A nanobody against ribosomal protein bS6

A lone tryptophan lies on the β-sheet of bS6, a protein of the small ribosomal subunit, here from Candidatus Roizmanbacteria. It belongs to a site that also offers aliphatic side chains, a glutamate, an arginine and an aromatic loop. The binder is a nanobody. Every structure and outcome described here is computed, and no binding has been measured.

The target sequence is: MTQTNLDAYEIVFITKDKDSKALETMTDLISEFGGKIEKKDSWGVKKFYFPIKKEIQGAYFNCFFSLQKSNLKALTKKLDYSENLLRFLLLKVNK

The starting nanobody is: QVQLQESGGGLVQAGGSLRLSCAASGITIESRYVAWYRQTPGKQRERIAIIFYGAPAGYVDSVKGRFTISRDDAKNTMYLQMNSLIPEDTAVYYCNLAESAGLSGPQFWGRGTQVTVSS

Here is the predicted structure of the unmutated complex.
């Protein structure tokens, strides 16, 4: 079985839902597109300096994963339409 | 052309402090995401601190309470204050500037500054 080219990615994101369910929702989504979770962290709930999408606070998460480059656009479109995400930054990790 | 230039690295004894600076030219840091990463040999770069627009900075657990990321938009410079340094903090530190949203938007990296913490 030939392993295809998987690229490494990192996403840091803030959600309005404050519990660990938000992290599981993200990791499930990544897995739905064929991604493999390498590391995940919760950075806690923090109060904003100004309201973001009418929220005064949000939960911070960080996740490292691998994914085929061909699936990245589809994943990104799902993230762009998520109402639970207040902020996110998805970057390719260079080795 | 865009350049990010780190400074302030060096050799420091455990328990000491350093302040890293990252000056940007050819691009403004205002309204962009700013972050610091570090890398030890043989490992992937690790994002250790990030500032989102409008929100407090996020930190990995290993630096929380010891490191502080900040930005000075007027000087177009971001900073990393590192206190209570331990040998495990030894790494090359990189500043990173990214667009406020979306994947694969422009991102920029400094060339890195070495921090070495001796016991």

Residues are numbered sequentially along each chain, without an antibody numbering scheme. At the start, the binder's framework meets target E10, V12 and W43, CDR2 reaches the loop carrying target F48 and Y49, and CDR3 lies by target L89 to L91. Each design mutates the running best, initially this nanobody, and is compared with it.

The first design is F52K/Y59V, in CDR2. Binder F52 packs against target V12, I14, Y60, R87 and F88, while binder Y59 only grazes target W43. Against the target, the pair makes for a much worse predicted binder. No reliable pose emerges. A lysine charge among mostly nonpolar neighbours is a plausible cause, though Y59V may contribute.

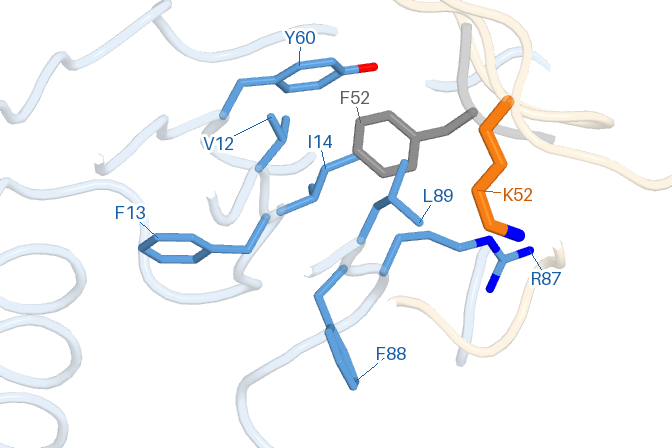
F52K laid onto the earlier pose near target V12, I14, Y60, R87 and F88, with the old side chain gray, the new one orange and target residues blue. Here and below, any dashes link polar atoms that lie close in one sampled model; the discussion ignores those that don't recur across predictions.

A55K/P56T changes two adjacent CDR2 residues. Binder A55 touches target F48, and binder P56 rests on target K46 through Y49, its backbone hydrogen bonding to target Y60. If the binder is given both mutations, it is expected to bind far worse. The pose is again uncertain. Charge beside an aromatic ring and loss of proline's rigidity could each be responsible.

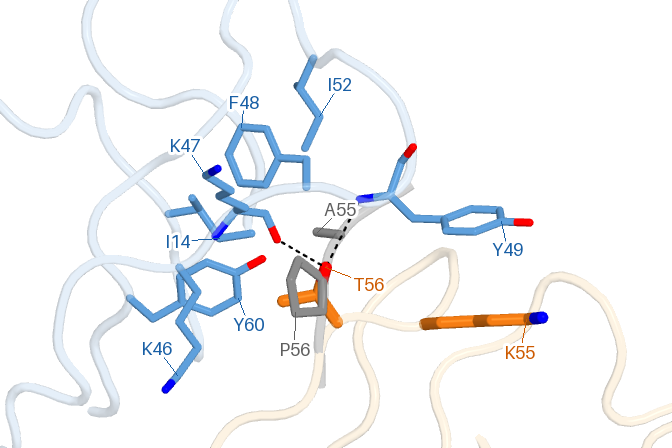
A55K/P56T with target K46, K47, F48, Y49 and Y60.

A55E alone replaces the methyl group that meets target F48. As a result, much of the predicted affinity is lost, and the binder cannot be placed with confidence. A carboxylate probably gives up water here without finding a partner to compensate.

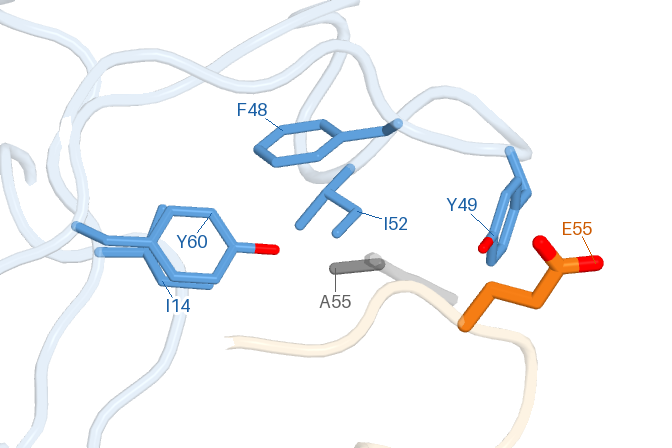
A55E laid onto the earlier pose near target I14, F48, Y49 and I52.

P56A removes the ring that lies against target K46 through Y49. This variant is predicted to bind worse, and it has no dependable pose. Alanine could still make the backbone hydrogen bond, so proline's value probably lies in its packing and its restraint of the loop.

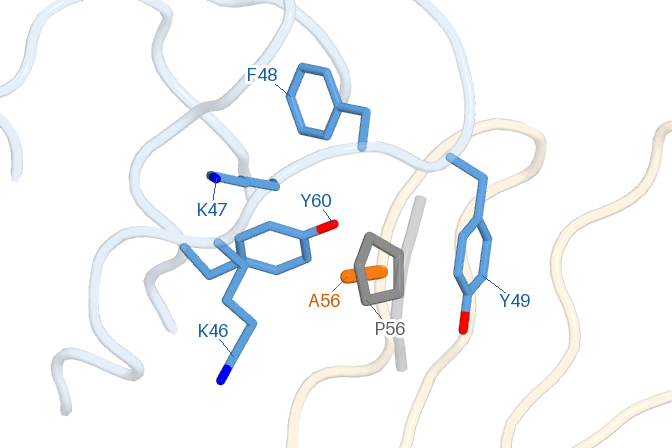
P56A with target K46, K47, F48, Y49 and Y60.

Y53F/G58S also falls in CDR2. Binder Y53 hydrogen bonds through its backbone to target R87, and binder G58 brushes target W43, K46 and Y60. With both mutations present, the hold on the target is expected to loosen. No pose is firm enough to show why, although serine may crowd a place that suits glycine. The starting nanobody remains the running best.

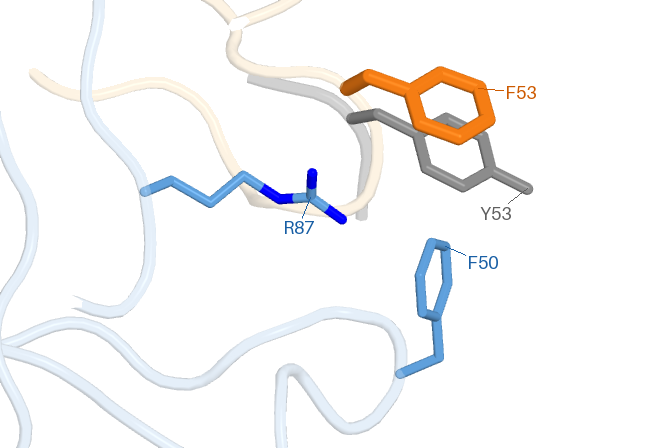
Y53F with target F50 and R87.

L103G strips a CDR3 side chain that packs on target L72, T76 and L90. Against the target, it makes for an essentially unchanged binder in the prediction. The glycine forms a backbone hydrogen bond with the backbone of target L90, which may offset the lost packing. The mutation is not carried forward.

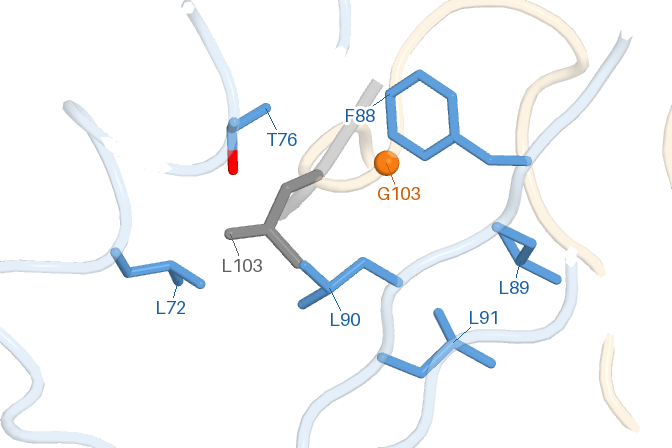
L103G with target L72, T76 and L90.

F52L/L103V shrinks two hydrophobic residues, the first touching target V12, I14, Y60, R87 and F88, the second target L72, T76 and L90. Given this pair, the binder is predicted to bind better, and it becomes the running best. Binder L52 keeps target V12, I14 and R87, while binder V103 meets target T76 and F88. Smaller nonpolar groups may seat more easily, but neither mutation can be credited alone.

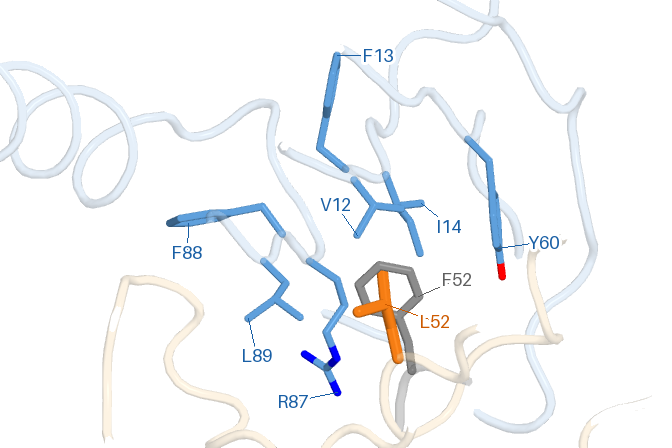
F52L with target V12, I14, Y60, R87 and F88.

A55F puts an aromatic ring where alanine touches only target F48. As a result, a large gain in affinity is predicted, and the mutation is kept. Binder F55 packs on target I14, F48, I52, L86 and R87, apparently filling a largely hydrophobic pocket that alanine leaves open and glutamate suits poorly. Elsewhere, binder Y37 gains a hydrogen bond to target E10 and binder I50 gains packing on target W43, while binder Y33 loses its packing on target R87.

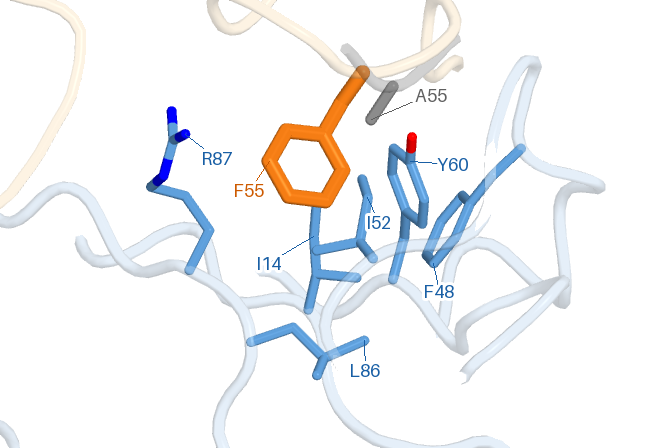
A55F with target I14, F48, I52, L86 and R87.

G58F/S104L enlarges one residue in CDR2 and one in CDR3. Binder G58 skims target W43 and Y60, while binder S104 pairs with the backbone of target L90 and touches target L91. This variant is predicted to bind far worse and is dropped. Binder F58 packs on target W43 and Y60, and binder L104 on target L72 and L90 through K92, but the backbone bond at 104 disappears and binder R47 loses its packing on target E10 and V12. The added bulk may wedge the framework away from the sheet.

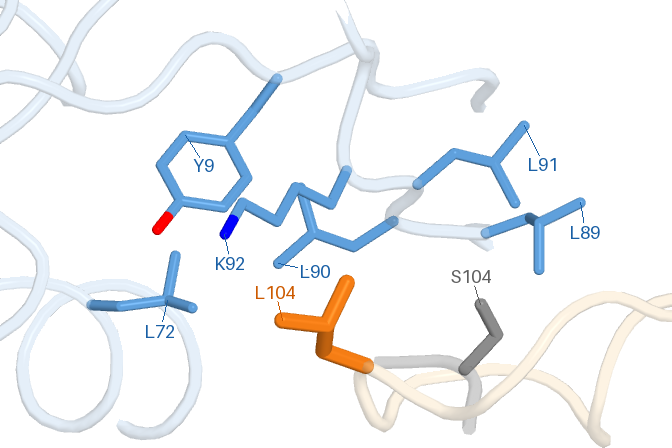
S104L with target Y9, L72, L90, L91 and K92.

G54E/F55R introduces two charges into CDR2. Binder G54 lightly touches target I52, and binder F55 occupies the pocket by target F48. With both present, the hold is expected to loosen greatly. The nanobody adopts a different pose, in which binder R55 lies on target W43 and forms a salt bridge with target E10, while binder E54 has no stable contact. The new ion pair seems a poor exchange for the filled pocket.

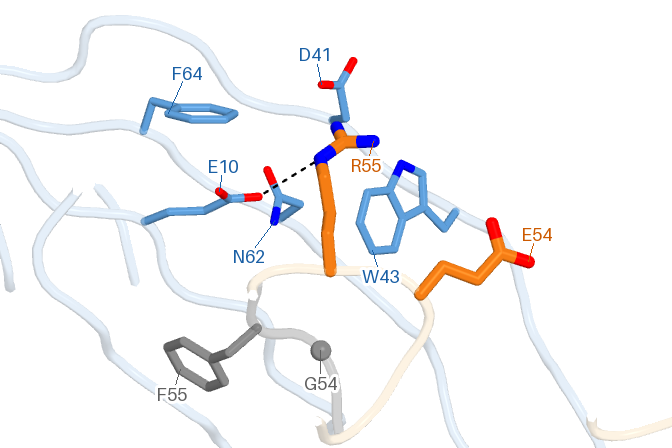
F55R/G54E near target E10 and W43, with the old binder laid onto the new pose.

Y59L/A101L alters binder Y59, at the fringe of target W43, and CDR3's A101, which packs on target R87. Against the target, the pair makes for a much worse predicted binder. Both leucines keep the old contacts, and framework Q44 loses target F64. These small differences do not explain so large a decline.

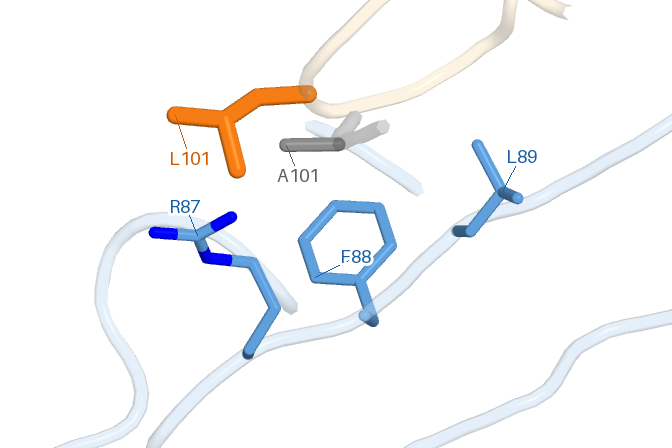
A101L with target R87, F88 and L89.

Y53R/Y59F replaces two CDR2 tyrosines, one bonded through its backbone to target R87 and the other grazing target W43. If the binder is given these mutations, it is expected to bind far worse. Both contacts persist, so they leave the result unexplained. Binder R53 may be repelled by target R87, or the tyrosines may support the binder's own structure.

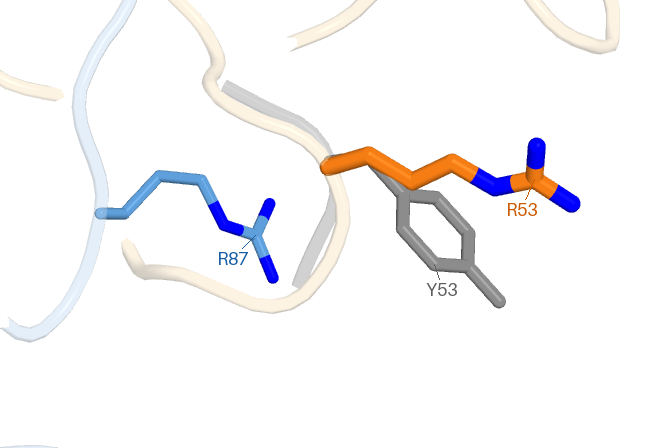
Y53R with target R87.

V103T swaps a methyl for a hydroxyl on a side chain that packs on target T76. As a result, predicted affinity is lost. Threonine keeps that contact, and binder A98 gains one with target L91. Since glycine is tolerated here in the starting nanobody, the cost may come from partly burying a polar group more than from any lost packing.

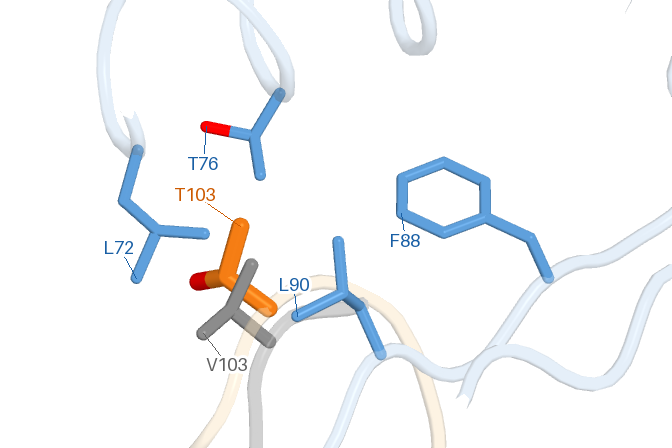
V103T with target L72, T76, F88 and L90.

F55A/G102R changes binder F55, in its hydrophobic pocket, and CDR3's G102, which makes backbone hydrogen bonds with target F88 and L90. This variant is predicted to bind far worse. Of the pocket residues, binder A55 touches only target F48. Binder R102 forms a salt bridge with target D80, but the backbone bonds at 102 and 104 are gone. Undoing A55F probably accounts for much of the loss, and disturbed strand pairing may add to it.

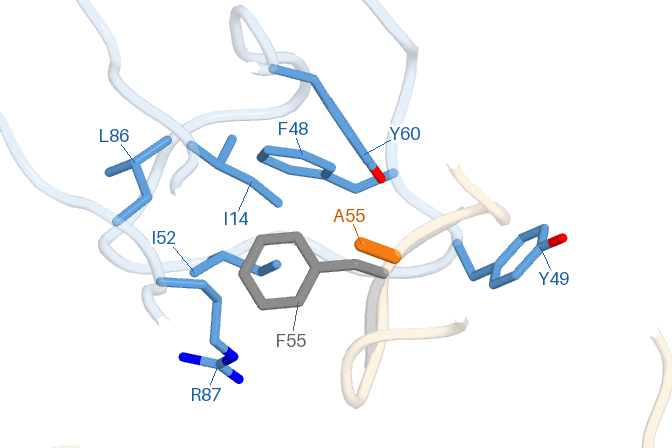
F55A with target I14, F48, I52, L86 and R87.

A101P constrains the CDR3 backbone where alanine packs on target R87. With proline present, the hold is expected to loosen. The new residue only brushes target R87, F88 and L89, and its ring may bend the loop away from a close fit. The running best still carries just F52L/A55F/L103V.

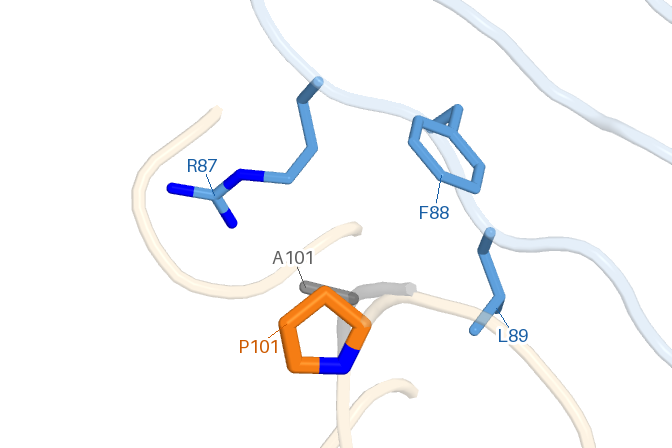
A101P with target R87, F88 and L89.

I50T/S104L changes CDR2's I50, which packs on target V12 and W43, and CDR3's S104, which bonds to the backbone of target L90 and touches target L91. Against the target, the pair makes for a better predicted binder, and both mutations are kept. Binder T50 retains target W43. Binder L104 packs on target Y9, L72, L90, L91 and K92, this time preserving its backbone bond, although binder G102 loses its bond to target F88. Leucine can evidently fit here, which casts suspicion on G58F in the earlier pairing, but the share due to I50T is unknown.

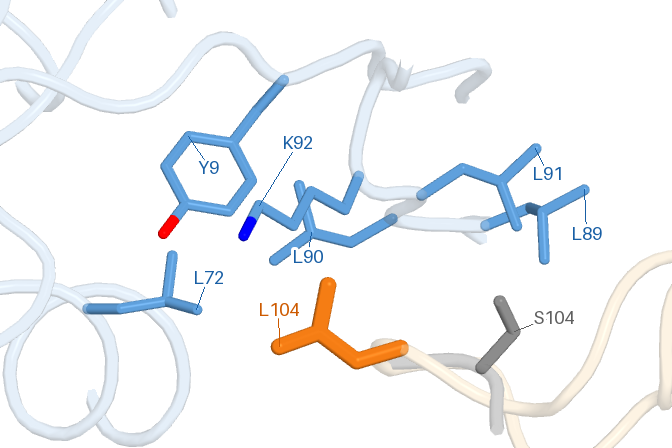
S104L with target Y9, L72, L90, L91 and K92.

The best design overall carries I50T/F52L/A55F/L103V/S104L. It is predicted to bind far better than the starting nanobody, with a confidently modelled interface.

Its sequence is: QVQLQESGGGLVQAGGSLRLSCAASGITIESRYVAWYRQTPGKQRERIATILYGFPAGYVDSVKGRFTISRDDAKNTMYLQMNSLIPEDTAVYYCNLAESAGVLGPQFWGRGTQVTVSS

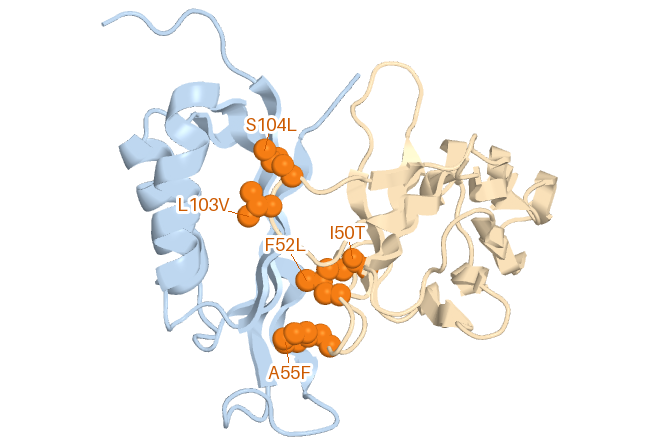
The final complex, with the target pale blue, the binder pale orange and side chains that differ from the start shown as orange spheres.

The predictions favor a binder that covers this target's nonpolar patches while pairing with its exposed backbone. The clearest preference is phenylalanine at binder position 55, in the pocket of target I14, F48, I52, L86 and R87, supported by proline at 56 and a nonpolar residue such as leucine at 52. In CDR3, they favor alanine at 101, valine over threonine at 103, and glycine at 102 with leucine at 104, these last two bonding to the backbone of target L90. In the best model, binder Y37 and R47 supply polar partners for target E10, while binder R47, T50 and V60 cover target W43.

The predictions disfavor charge at binder position 55 and probably at 52, proline at 101, and bulk at 58. Binder Y53 and Y59 are safest left alone, since every design that changes either fares worse, though always alongside another mutation. New salt bridges appear to be poor compensation for emptying the hydrophobic pocket or breaking the backbone pairing.